The site on this Deinococcus polyketide cyclase posed a problem of mixed chemistry: a binder had to cover leucines, valines, prolines and a tryptophan spread over strands and loops, while accommodating the charged arginines among them.

Target sequence: MPSRSFELSVDLPVPGAEVLAFLLDLRRHVGLHALMVSAQPVGSGVDGRGYPWTDWVVTDALPLGPWRVPLRYPARLTAGNGEVWSEVRAALGTRLTVHWQVTDRPGGGSRLTEVTTVTAPRVTLGFAVGQARAAHEATFARLPGVLTAP

The starting design, a helical minibinder of 77 residues: SGAEFNALAETFRDLIADGQYYYVYEFLEQILQSPEAKEFFKVNPEYERALKKLRREAYDNMPEEEKRRARAARRRR

Predicted starting complex, target first:
Amino acid sequence: MPSRSFELSVDLPVPGAEVLAFLLDLRRHVGLHALMVSAQPVGSGVDGRGYPWTDWVVTDALPLGPWRVPLRYPARLTAGNGEVWSEVRAALGTRLTVHWQVTDRPGGGSRLTEVTTVTAPRVTLGFAVGQARAAHEATFARLPGVLTAP
Amino acid sequence: SGAEFNALAETFRDLIADGQYYYVYEFLEQILQSPEAKEFFKVNPEYERALKKLRREAYDNMPEEEKRRARAARRRR
């Protein structure tokens, strides 16, 4: 199956530790991700590098023509050394792997970078990449406000 | 709308032509089993019939290994 990648970055007015805590708790992503209705942790462990991971079940309300269909999908988030990896198996053979890196900035705040790789059938890859990029760009635009809200 | 449905149906046909039978079958099973869609299908039975035809086509084209996978997934539901 073919794949395509994109990269995003944003400077944030909070310490990197707060960004990492946000990334690792998918419940906090509800409402920022346009389709996500809920997320529930369902397991945990440690990988071969010694990095902790958490398995999640995410529910989206997917608009398909005249319908809003609940779509449940598994996601695994793994954390280590200021980095977070997300592996998502979505519908129609679509797979997303996301790599976040978070660093503190010398003058205060932090920088978040994301590399996302979308794997999908060739007939749907362009659409899947476009949807993923748009959703993640929208999330990044809202992050400063969300992370500083009382 | 009829145009949105036709575009969706064409995507499924393109995936079938690309050999993605299992993924099309599993997605259509989810739609056709969805309580949220049942009222829509009562008013629009032609759309339900078209999706059922595509689901059958996807299943019938699967290699036996994919058919076993589809049956196993159905038992887990």

All structures, and every verdict on whether a substitution helped, hurt or left binding alone, were computed rather than measured. Each variant was made from and compared with the working design, meaning the best one up to that point.

## Variant 1: position 4

The substitution E4→A ranked worse than the starting design. In helix 1 of the binder, the glutamate had rested against target G65. Alanine may have been too short to reach that loop, but the variant could not be placed reliably on the target.

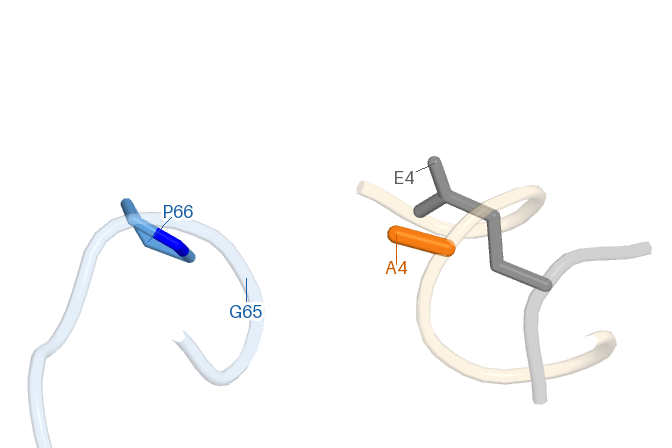
E4→A near target G65 and P66, with the old side chain in gray, the new one in orange and target residues in blue. Throughout, dashed lines are the polar contacts of just the one model drawn; the discussion ignores those that don't recur across predictions.

## Variant 2: positions 5 and 15

Together, F5→L and L15→A came out far behind in the prediction. Both lay in helix 1, where F5 had no lasting contact and L15 nestled among target L92, P121, V123 and T124. Stripping back that leucine seemed the likelier cause, although the substitutions were not separated and no dependable binding mode emerged.

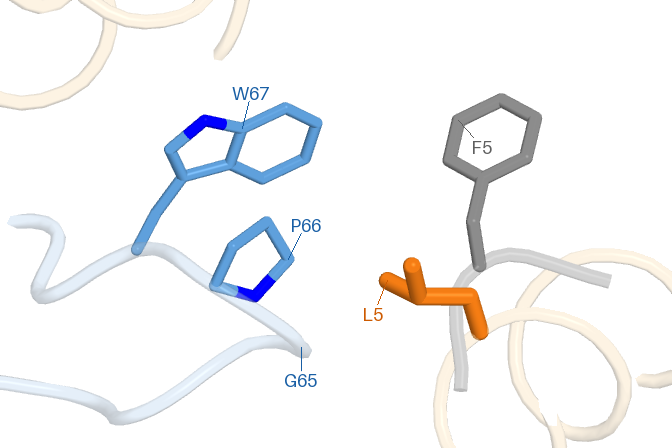
F5→L, overlaid on the earlier pose, with target G65, P66 and W67.

## Variant 3: position 31

I31→Y underperformed in silico. The helix 2 isoleucine had fitted against target L64 and W67. A longer aromatic side chain with a polar tip may have crowded this greasy spot, though the variant's placement was too uncertain to tell.

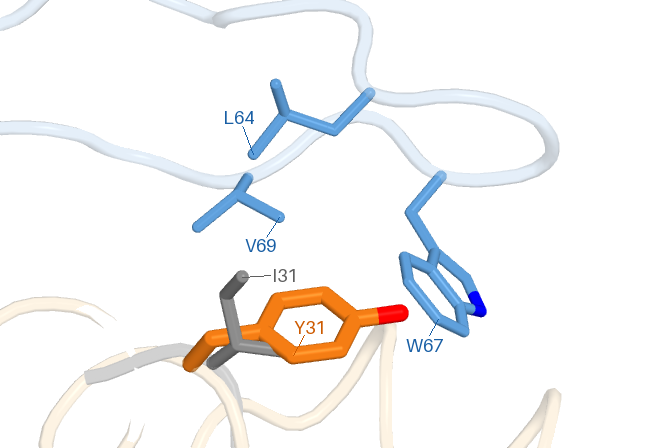
I31→Y, superposed on the earlier pose, beside target L64, W67 and V69.

## Variant 4: position 15

With L15→V, predicted affinity decreased. Valine kept the hydrophobic character, but being shorter and branched near the backbone, it probably could not span target L92 and the loop from P121 to T124 as leucine had. It is also a poorer helix former. The complex was not modelled convincingly.

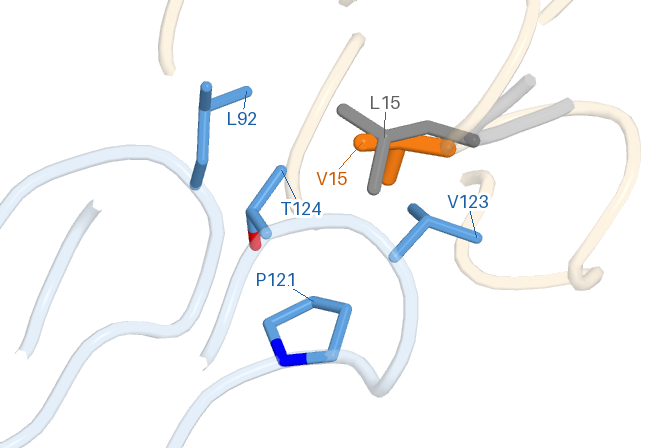
L15→V among target L92, P121, V123 and T124.

## Variant 5: position 40

F40→M was computed to be favorable and entered the working design. In helix 3, phenylalanine had touched target P66 and W67, whereas methionine met only W67. The contacts alone did not explain the gain; perhaps a flexible chain settled against the indole more easily than a rigid ring.

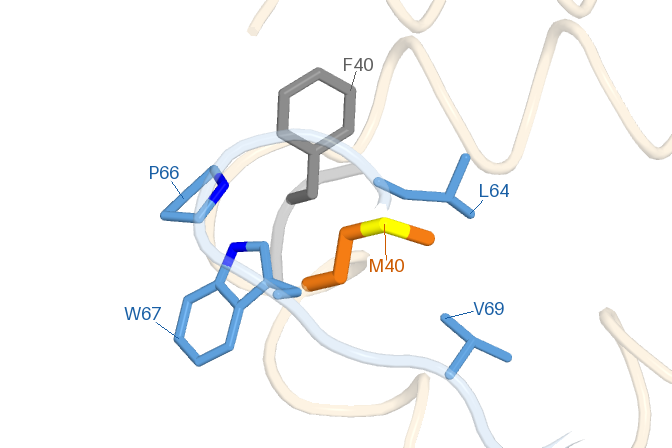
F40→M with target L64, P66, W67 and V69.

## Variant 6: position 14

D14→A ranked better and was kept. Both side chains only grazed target V123, so no new contact accounted for the result. Alanine plausibly steadied helix 1, and it also removed a charge from the edge of a nonpolar patch.

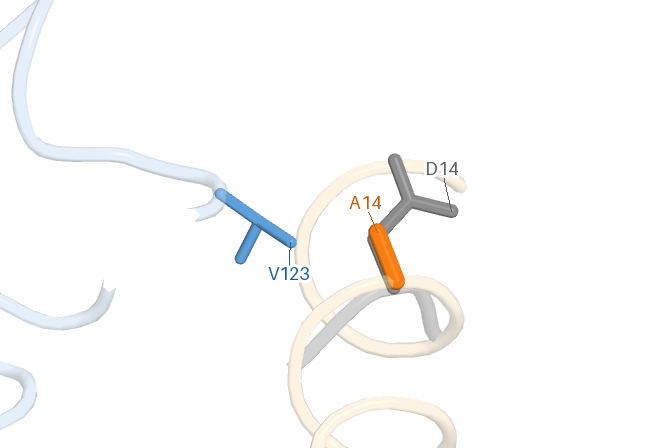
D14→A next to target V123.

## Variant 7: positions 14 and 36

Combining A14→F with E36→W was computed to be strongly unfavorable. A14 had skimmed target V123, and E36, in helix 3, had leaned on target P70. Either large ring might have obstructed the approach, but with no trustworthy complex and both changed at once, neither could be singled out.

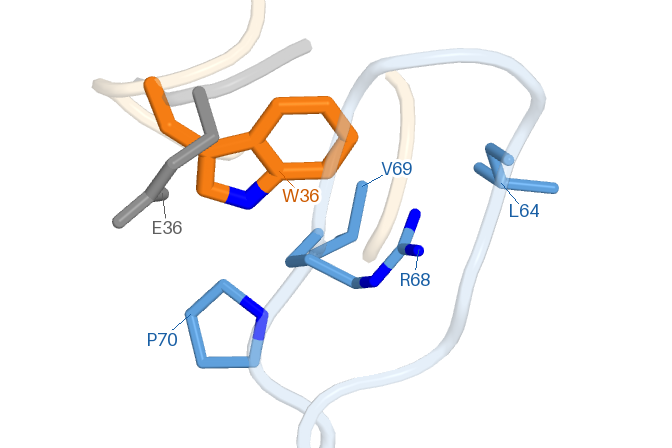
E36→W, laid onto the earlier pose, with target L64, R68, V69 and P70.

## Variant 8: positions 4 and 36

The pair E4→A and E36→V came out ahead in the prediction, and both were carried forward. A4 let go of target G65, while V36 retained the contact with target P70. Elsewhere, binder E39 reached target W67 and binder M40 reached target L64, as binder F27 and I31 lost target L62 and L64, respectively.

Valine is a reasonable nonpolar partner for proline, and E4→A alone had ranked worse. The background had since changed, however, so the credit belonged to the pair.

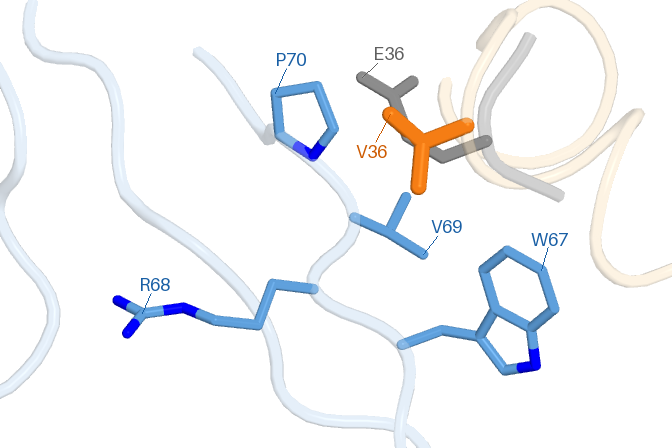
E36→V alongside target W67, R68, V69 and P70.

## Variant 9: position 12

F12→L outperformed the working design in silico and was adopted. This helix 1 position stayed against target L92. Meanwhile binder A4 picked up target L64, binder F27 recovered target L62, and binder I31 gained target L71. The smaller side chain may have let the first two helices seat more closely.

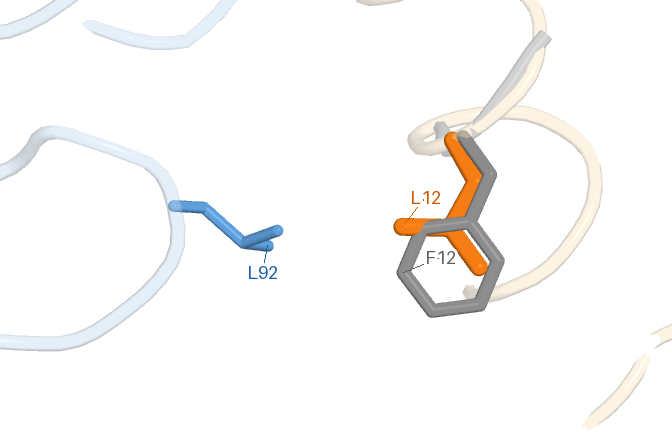
F12→L beside target L92.

## Variant 10: position 44

N44→R left predicted affinity essentially unchanged and was not kept. The loop asparagine had made no persistent contact, while arginine reached target W67, and binder F27 slipped off target L62. The gain and loss may have offset each other.

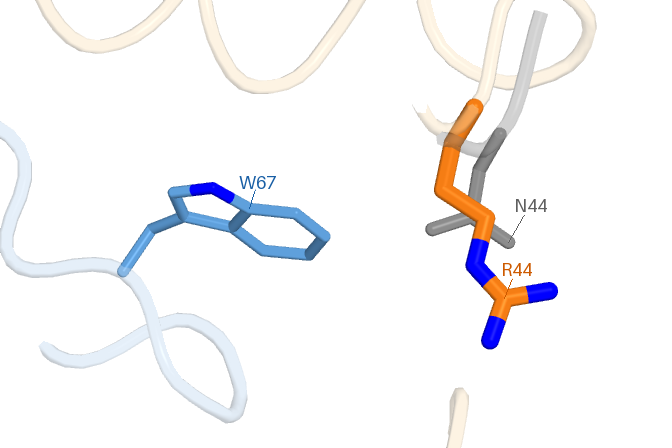
N44→R with target W67.

## Variant 11: position 23

Predicted affinity decreased sharply with Y23→N. From helix 2, the tyrosine had covered target M1, L92 and G93. The small, polar asparagine held none of these, and the binder shifted on the target, suggesting that the broad ring had helped fix its orientation.

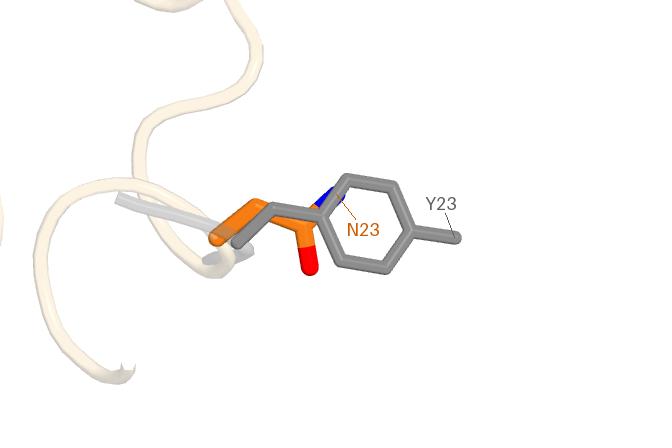
Y23→N, with the old binder laid onto the new pose and no target residue near enough to draw.

## Variant 12: positions 1 and 15

The variant carrying S1→N and L15→K ranked far worse. The binder's terminal serine had merely brushed target P66, whereas L15 occupied the patch around target L92 and V123. No reliable complex was obtained. Burying a lysine charge was the more plausible penalty, consistent with the other replacements of L15, though it was not tested alone.

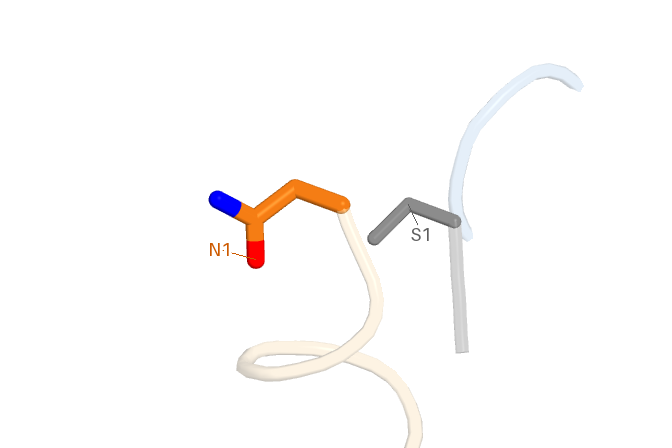
S1→N, overlaid on the earlier pose, with no target residue close enough to show.

## Variant 13: position 34

S34→E was computed to be neutral and was set aside. The loop serine had only glanced off target V69 and P70; glutamate lay against both and formed a salt bridge with target R72. Binder V36 also traded target P70 for R68. An ion pair often barely repays the cost of shedding water, which may have applied here.

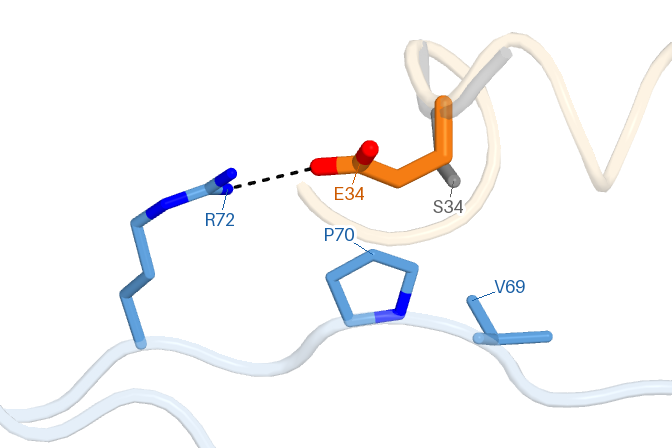
S34→E with target V69, P70 and R72.

## Variant 14: position 36

The reversion V36→E ranked about level, so valine stayed. Valine had by now been touching target V69 and P70, and glutamate kept only P70. This tolerance cautioned against attributing the gain in variant 8 to valine alone.

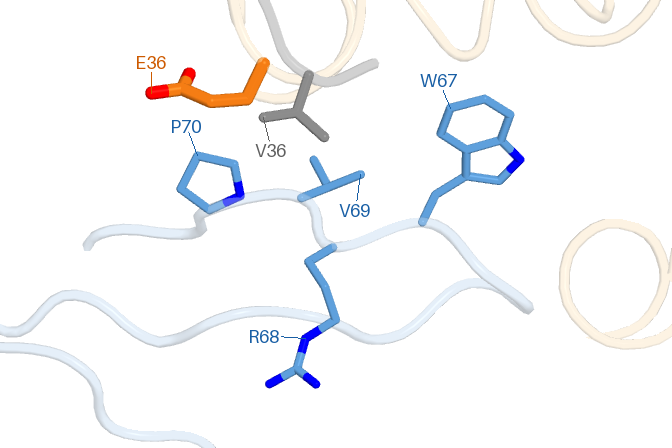
V36→E near target W67, R68, V69 and P70.

## Variant 15: position 34

S34→T made no appreciable difference in silico, and serine was retained. Threonine replaced faint contacts to target V69 and P70 with firmer packing against P70. As with glutamate, closer contact from this loop apparently added little.

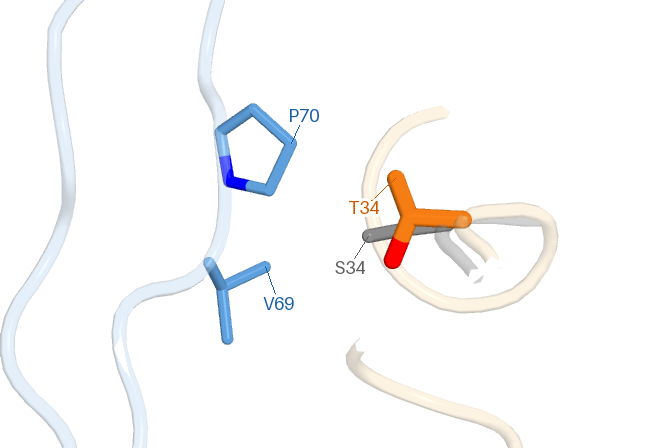
S34→T beside target V69 and P70.

## Variant 16: position 69

R69→Q came out about even in the prediction and was not adopted. The binder's helix 5 arginine had sat near the similarly charged target R89, while glutamine made no consistent contact. Any repulsion was presumably weak or screened by solvent.

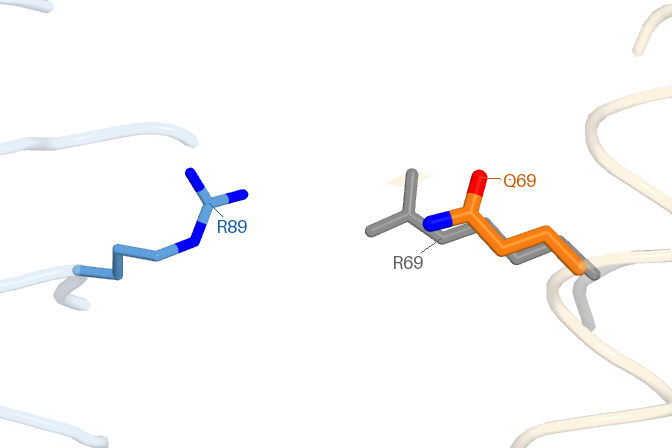
R69→Q with target R89.

## The resulting design

The best design was variant 9, which carried E4→A, F12→L, D14→A, E36→V and F40→M. It ranked far better than the start, and its interface was predicted with confidence.

Its sequence: SGAAFNALAETLRALIADGQYYYVYEFLEQILQSPVAKEMFKVNPEYERALKKLRREAYDNMPEEEKRRARAARRRR

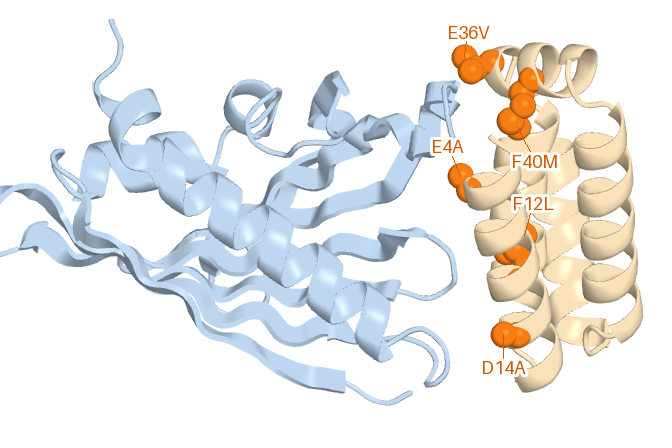
The whole final complex, with the target in pale blue, the binder in pale orange and side chains that differ from the start as orange spheres.

## What this target wanted

The predictions favored a mostly nonpolar face spread across three helices. In helix 1, they preferred leucine at position 15, between target L92 and the P121 to T124 loop, and leucine over phenylalanine at 12, also against target L92. Alanine did better than aspartate at 14, and binder A4 and L8 covered target L64.

In helix 2, tyrosine at 23 was strongly preferred to asparagine, and isoleucine at 31 to tyrosine, with I31 finally resting on target V69 and L71. Binder F27, never varied, lay across target L62, L71, A91 and L92. In helix 3, methionine was favored at 40, joining binder E39 and V43 around target W67. Two untested polar links completed the modelled interface: a salt bridge from binder D18 to target R122 and a hydrogen bond from binder Q30 to the backbone of target R72.

The predictions argued against shortening L15, giving up the ring at 23 or putting a bulky aromatic at 31. Less directly, paired substitutions warned against a charge at 15 and against large rings at 14 and 36 together. Extra contacts from loop positions 34 and 44, or removal of the charge at 69, brought no computed benefit. What the predictions mainly rewarded was hydrophobic side chains sized to fit the patches they covered.